Biochemist: The target is TsaE, a tRNA threonylcarbamoyladenosine biosynthesis protein from Thermotogota: MEKSGHAIARLGLRLESFYRHIDEGELRDLARAYAARIRKGETIFLSGELGSGKTTFMKAVAEAYGYDPSAVRSPTFTLINRYETKETVLFHLDCFRIDAETLSNIGFFDLPTDEARVFIEWPENVLPVFQKADWMFRFQIPEDTLTVRDLWVYRHDEKT

The starting design is an 89-residue minibinder: GLAKVFLETLEELFEDDKELLKRLLRVLEEEGVDESYDVAFHVTPTDEDNYLEPVIEAYTNGNGNLVVDVKKGGETVVHFVYKKRKRSQ

Here is the predicted structure of the unmutated complex.
């Protein structure tokens, strides 16, 4: 498995922001702010351990695009969830149980992603099939904490 | 001292300019920043050939938080906000 630091550099990602000890409300506020910056056709990696804030983030992003956040669920067993709004389509994947071969076999690369925003949880398991990612949000639970999270935000660096 | 996760993040951010990192750490020490502070920062993309000498400015903003800006040519390239942690977090 490719190490995260090598993958970040290979995918053209650069650290843009860091937030230490944010609570759930702050995480939702950040998710809404980032939703305004994420564009159609972009791929967004959501990295972090179970319970680290990925689903909270995804719910707030989907809500910002007009989707019912209570209908957003982790796609661990469905593999790909599709959320349709009036303005966009969101694809939400969880690669916890799958590898690059499986991702290809389920038809991911045939999806019409140029008109969508694609959010991939557990991207570490499928990194070799991606030449770039537009965003990476890395969530971590700080030691000895129950209610706060650390968040790193990486943005793709457009070098010609 | 600064939290380990923050130090490691700064080392990643400034991997190409260790002298600037040393200067930043000195400013943080002089301002009394330690593990009781939570930090957020934002990087504004700049020309990769920007050779202008960085300037570090520290001030208190209107919310009472310590701000530290790394500037090149008068423009902020990294904006840090340090907030003293409230107890019942």
């Amino acid at each position: 498995m490719e190490k995260s630091g090598h993958a970040i550099a290979r995918l053209g990602l650069r650290l843009e922001s860091f937030y230490r000890h944010i609570d759930e409300g702050e995480l939702r506020d950040l998710a809404r702010a980032y939703a305004a910056r994420i564009r159609k056709g972009e791929t967004i990696f959501l990295s972090g351990e179970l319970g680290s804030g990925k689903t909270t983030f995804m719910k707030a992003v989907a809500e910002a695009y007009g989707y019912d956040p209570s209908a957003v669920r982790s796609p661990t067993f469905t593999l790909i969830n599709r959320y349709e709004t009036k303005e966009t389509v969101l694809f939400h994947l969880d690669c916890f149980r799958i590898d690059a071969e499986t991702l290809s076999n389920i038809g991911f690369f045939d999806l019409p992603t140029d008109e969508a925003r694609v959010f991939i949880e557990w991207p570490e398991n499928v990194l070799p099939v991606f030449q770039k990612a537009d965003w990476m949000f890395r969530f971590q639970i700080p030691e000895d904490t129950l209610t706060v999270r650390d968040l790193w935000v990486y943005r793709h660096d457009e070098k010609t | 001292g600064l939290a380990k996760v923050f130090l490691e993040t700064l080392e990643e951010l400034f991997e190409d300019d260790k002298e600037l990192l040393k200067r930043l750490l000195r400013v943080l020490e002089e301002e009394g920043v330690d593990e009781s502070y939570d930090v957020a920062f934002h990087v504004t993309p700049t020309d990769e050939d920007n050779y202008l000498e960085p300037v570090i400015e520290a001030y208190t903003n209107g919310n009472g938080n310590l701000v530290v800006d790394v500037k090149k040519g008068g423009e902020t390239v990294v904006h840090f906000v340090y907030k003293k942690r409230k107890r019942s977090q």

Where do they meet?

Structural biologist: The binder's first strand pairs with the target strand running from L15 to I22, while its first helix lies against target F18, R20, W152 and Y154. All structures and outcomes here are model predictions, untested by experiment.

Biochemist: Call the best design so far the incumbent. Should I prioritize the first step, V5T/E19S/T76V, when choosing binders to make?

Structural biologist: Binder V5, in the first helix, rests against target R20 and W152; E19 in the second helix and T76 in the fourth strand make no steady contact. No, deprioritize it: predicted binding falls sharply, and no reliable bound arrangement emerges. A hydroxyl at position 5 may suit that packing poorly, though the mutations aren't separated.

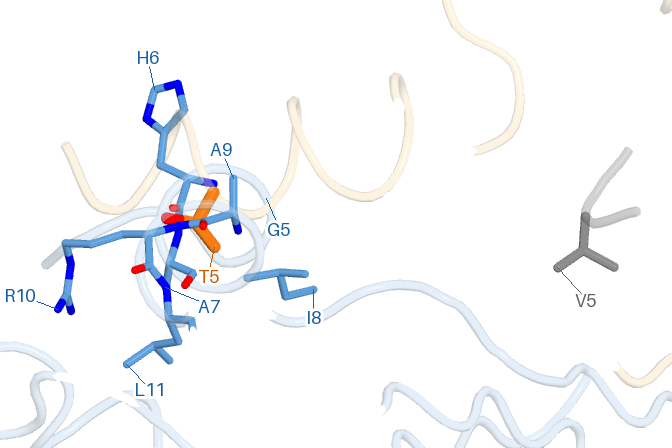
V5T, laid onto the earlier design's pose near target G5 to L11, with the old side chain gray, the new one orange and target residues blue. In every panel, a dashed line is a polar contact in that particular model; only those that persist from model to model count as bonds in the text.

Biochemist: Imagine a version differing only by A3D/K83R. How would its modelled affinity compare?

Structural biologist: Binder A3, in a loop, grazes target R20, and K83 in the fourth strand has no regular partner. Predicted affinity is higher, making this the incumbent. D3 forms a salt bridge with target R20, and R83 another with target E26. Binder V5 also reaches target F18, and binder R85 no longer sits near the like-charged R20. Better charge matching probably helps, through either mutation or both.

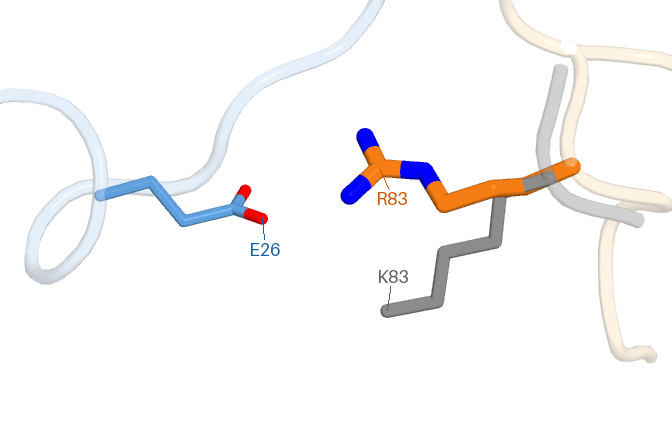
K83R with target E26.

Biochemist: Is F41V/V43T expected to be a stronger binder than the incumbent?

Structural biologist: Both lie in the pairing strand, F41 against target L15, S17 and F18, and V43 against E16. No, it is predicted to be much weaker. Backbone pairing survives, and T43 adds hydrogen bonds to target R14 and the backbone of L15 and E16, but V41 packs only against F18. The polar gains seem unable to replace the ring's broad coverage.

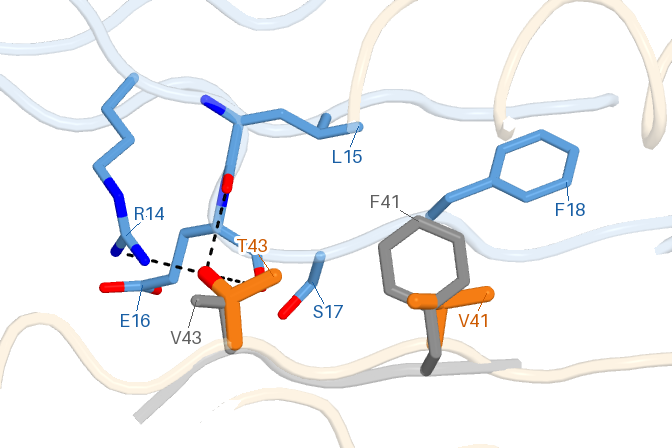
F41V/V43T with target R14 to F18.

Biochemist: Should T9V/V43L be a priority?

Structural biologist: Binder T9, in the first helix, touches target F18 and hydrogen-bonds to W152, while V43 pairs with target E16. No, modelled binding falls. V9 contacts both rings without the hydrogen bond, and L43 adds target L15. Meanwhile binder V5 loses F18 and W152, and binder E12 loses its hydrogen bond to target Y154, suggesting a less well seated helix.

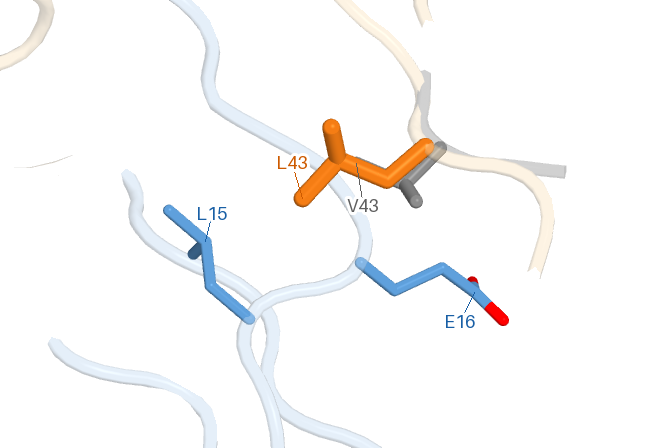
V43L with target L15 and E16.

Biochemist: Suppose the only difference is E35D/Y82F. What happens to predicted affinity?

Structural biologist: Neither binder E35, in a loop, nor Y82, in the fourth strand, steadily touches the target. Computed affinity is higher, so both mutations carry forward. The new residues make no steady contact either, and binder F41 loses its packing with target S17. The contacts don't explain this gain.

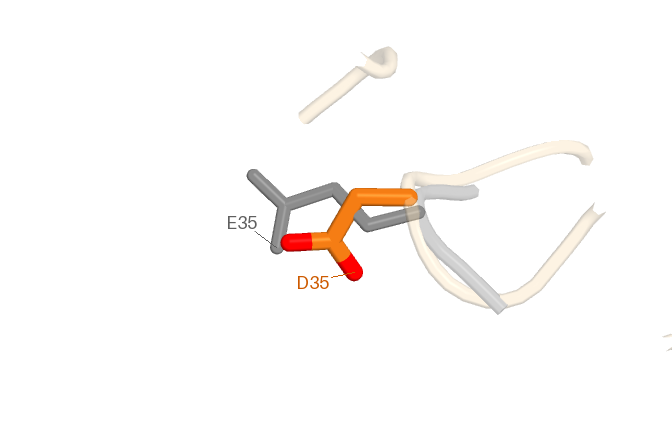
E35D, with no target residue close enough to draw.

Biochemist: Is D38N/T46L/V81I predicted to bind more strongly?

Structural biologist: Binder D38, in the pairing strand, lies against target H21 and hydrogen-bonds to it. Loop residue T46 brushes target K159, and V81 in the fourth strand has no steady partner. No, it is computed to be about equivalent, and the incumbent stays. N38 keeps the hydrogen bond, while L46 and I81 engage nothing consistently. Binder V39 gains packing with target R20, perhaps offsetting the loss of binder R83's salt bridge.

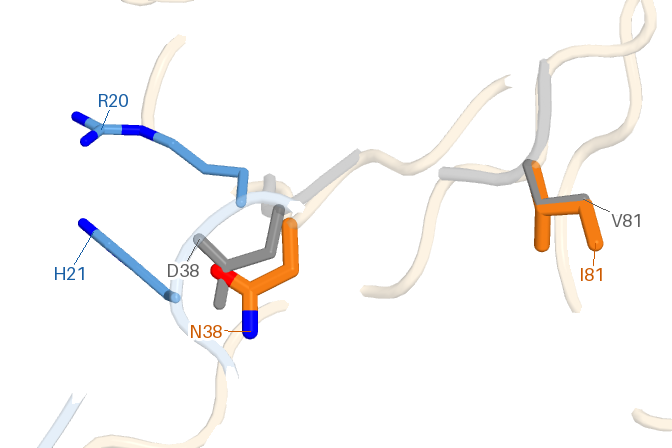
D38N/V81I with target R20 and H21.

Biochemist: Would you prioritize V39L/A40M/T46Q?

Structural biologist: In the pairing strand, V39 touches target F18 and bonds to R20's backbone, and A40 rests on target Y19; T46 skims K159. No, expected binding drops. L39 and M40 keep those contacts, L39 adds packing with R20, and binder F41 regains S17, while Q46 has no steady partner. Larger side chains may fit this strand less comfortably, but the contacts show no clear cause.

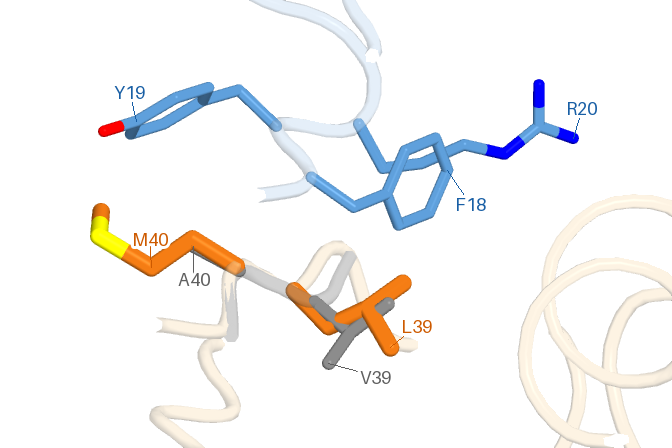
V39L/A40M with target F18, Y19 and R20.

Biochemist: Picture the incumbent with V5Y/L13K/A40L. How does it compare?

Structural biologist: Binder V5 nestles among target F18, R20 and W152, L13 in the same helix grazes target L15, and A40 meets Y19. Predicted affinity is far lower, with no dependable placement on the target. Tyrosine may be too large for valine's niche, and lysine could disturb the helix's packing.

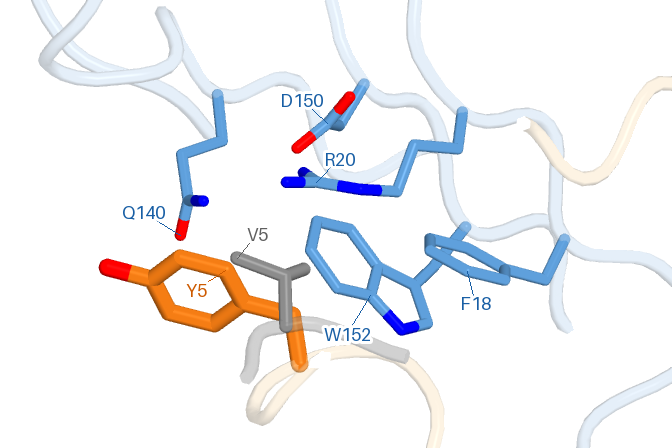
V5Y with target F18, R20, Q140, D150 and W152.

Biochemist: Is E15A/D47T predicted to be stronger than the incumbent?

Structural biologist: Both are binder loop residues: E15 has no lasting contact, and D47 just reaches target K159. No, modelled binding is equivalent, so neither is kept. A15 and T47 behave like their predecessors, suggesting these charges contribute little.

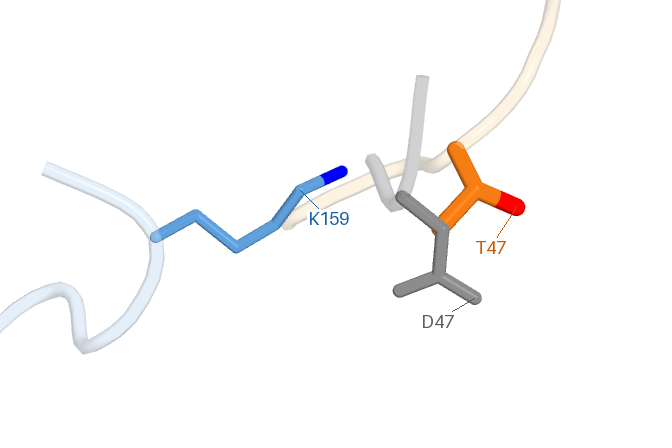
D47T with target K159.

Biochemist: Should I move E12L/A40L up the queue?

Structural biologist: Binder E12, in the first helix, leans on target Y154 and hydrogen-bonds to it; A40 sits against Y19. No, predicted binding falls. L40 still meets Y19, and binder H42 shifts its packing from target E16 to Y19, but L12 has no steady contact. Losing Y154 is a plausible cause, although bulk at position 40 may contribute.

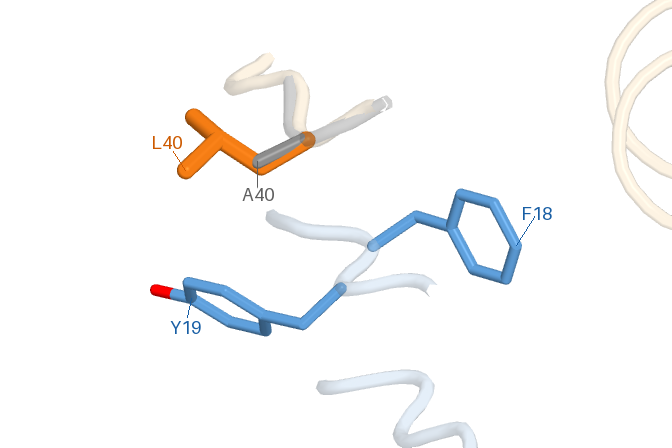
A40L with target F18 and Y19.

Biochemist: Imagine changing only E31K/Y51R/H79K. Where does computed affinity land?

Structural biologist: These sit in the binder's second helix, a loop and the fourth strand, all without steady target contact. Predicted affinity is higher, and this becomes the incumbent. The new residues find no steady partners, though binder F41 regains target S17. Added positive charge might act indirectly on the fold or overall electrostatics, but that is conjecture.

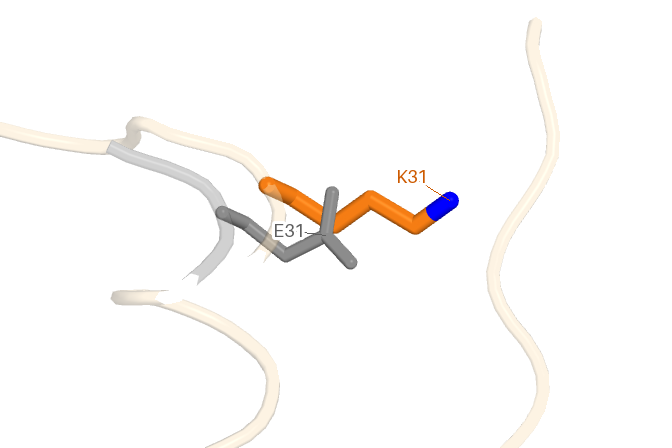
E31K, with no target residue near enough to show.

Biochemist: Is the F41H/D47K variant predicted to be a stronger binder?

Structural biologist: Binder F41 spans target L15, S17 and F18, while D47 now has no regular contact. No, it is computed to be far weaker, and the complex has no trustworthy arrangement. Histidine is smaller and more polar than phenylalanine. Together with the earlier valine variant, this suggests position 41 needs a large hydrophobic side chain.

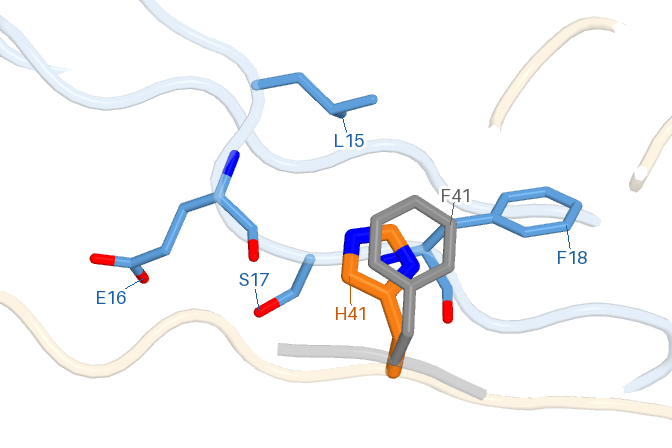
F41H with target L15 to F18.

Biochemist: Is V39Q/H42K/R85S worth prioritizing?

Structural biologist: Binder V39 contacts target F18, H42 in the same strand touches E16 and hydrogen-bonds to S17, and loop residue R85 hydrogen-bonds to target H21. No, expected binding falls steeply. Q39 keeps its backbone bond but loses F18, and K42 and S85 only skim the former partners. Binder E12 gains target L15, apparently too little to compensate.

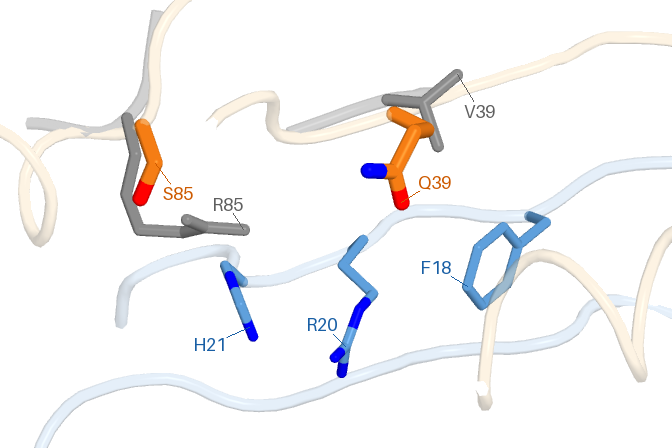
V39Q/R85S with target F18, R20 and H21.

Biochemist: How would a version with just D3S/D47E compare?

Structural biologist: Binder D3 holds the salt bridge to target R20, and D47 has no steady partner. Modelled affinity is much lower. S3 hardly reaches R20, binder V5 loses contact with it, and binder R85 again sits near its positive charge. Since E47 remains unengaged, losing the acid at position 3 is the likelier cause.

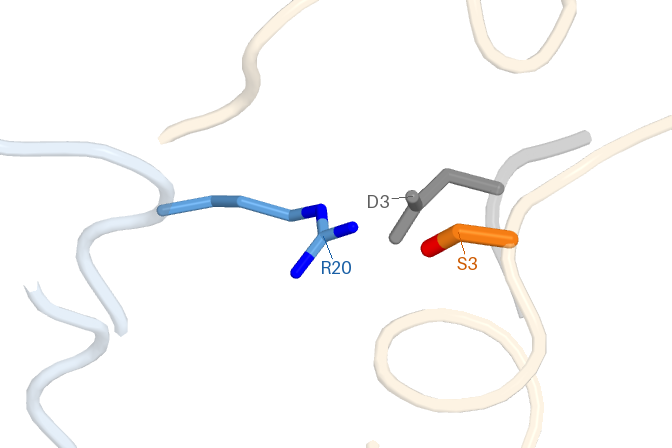
D3S with target R20.

Biochemist: Is D38L/A40L/R87V expected to bind more tightly?

Structural biologist: Binder D38 hydrogen-bonds to target H21, A40 touches Y19, and loop residue R87 has no lasting contact. No, the prediction is much weaker binding. The leucines pack against H21 and Y19, without the hydrogen bond, and V87 stays unengaged. Target R20 gains backbone hydrogen bonds from binder D35 and Y37 and trades V5's packing for V39's, while both valines lose target F18. That rearrangement may be the real cost.

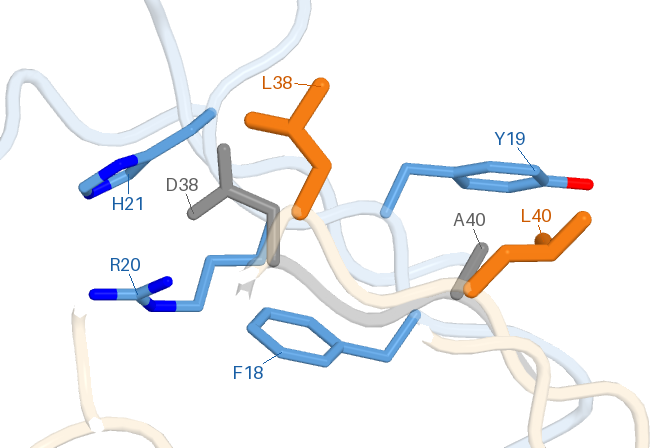
D38L/A40L with target F18 to H21.

Biochemist: Should I give D47T/D49E/P54E priority?

Structural biologist: All are binder loop positions without steady target contact. There is no particular reason to: predicted binding is essentially unchanged, and the incumbent stays. T47 brushes target K159, while E49 and E54 find no partner, so these positions seem tolerant.

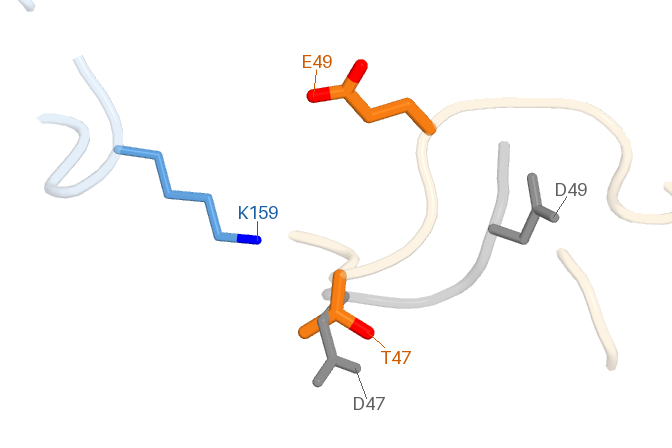
D47T/D49E with target K159.

Biochemist: Suppose only V39I/R85K differs. How does predicted affinity compare?

Structural biologist: Binder V39 lies against target F18, and R85 hydrogen-bonds to target H21. Computed affinity is far lower. I39 keeps the backbone pairing but loses F18, and K85 scarcely reaches H21. Both mutations are chemically conservative, so exact shape or hydrogen-bond geometry probably matters at one or both positions.

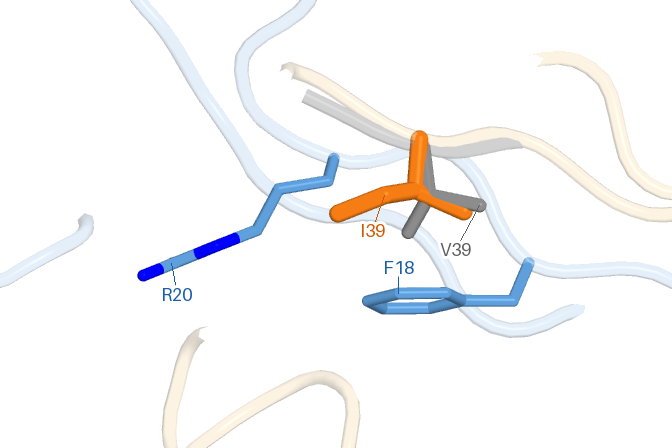
V39I with target F18 and R20.

Biochemist: Is V5N/E12D/V39S modelled as stronger than the incumbent?

Structural biologist: Binder V5 touches target F18, R20 and W152, E12 bonds to Y154, and V39 meets F18. No, it is predicted to be much weaker. N5 keeps W152 and hydrogen-bonds to target Q140 and D150, but binder positions 5, 9 and 39 all lose F18. The shorter D12 loses Y154, binder D38 loses its hydrogen bond, and binder D3 nears the like-charged D150. New polar contacts again seem a poor trade for hydrophobic packing.

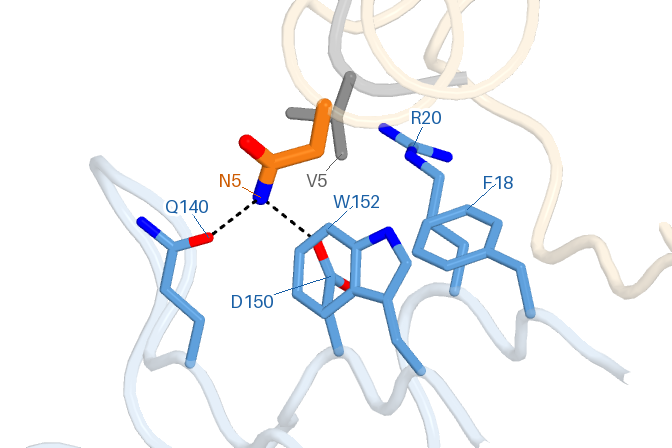
V5N with target F18, R20, Q140, D150 and W152.

Biochemist: Which design is best overall?

Structural biologist: The one carrying A3D/E31K/E35D/Y51R/H79K/Y82F/K83R, with a confidently modelled interface and far better predicted binding than the start: GLDKVFLETLEELFEDDKELLKRLLRVLEEKGVDDSYDVAFHVTPTDEDNRLEPVIEAYTNGNGNLVVDVKKGGETVVKFVFRKRKRSQ

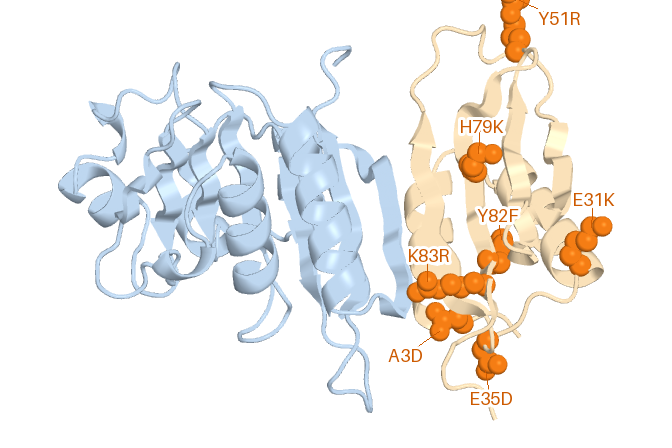
The whole final complex, target pale blue and binder pale orange, with side chains that differ from the start as orange spheres.

Biochemist: So what does this target want from a binder?

Structural biologist: The predictions favor a strand that pairs with target E16, F18 and R20 through binder positions 43, 41 and 39, with snug packing around F18. On the binder, that means valines at 5 and 39, phenylalanines at 6 and 41, and threonine at 9, which also bonds to target W152.

Around that core, they favor an acid at 3 facing target R20, arginine at 83 facing E26, and glutamate at 12 reaching Y154. Histidine at 42 bonds to target S17, while aspartate or asparagine at 38 and arginine at 85 serve target H21.

Because the mutations come in groups, these individual preferences are inferences. Still, the predictions argue against polar or bulkier replacements at 5 and 39, a smaller or more polar residue at 41, enlarging alanine 40, and giving up the packing around target F18 for extra hydrogen bonds.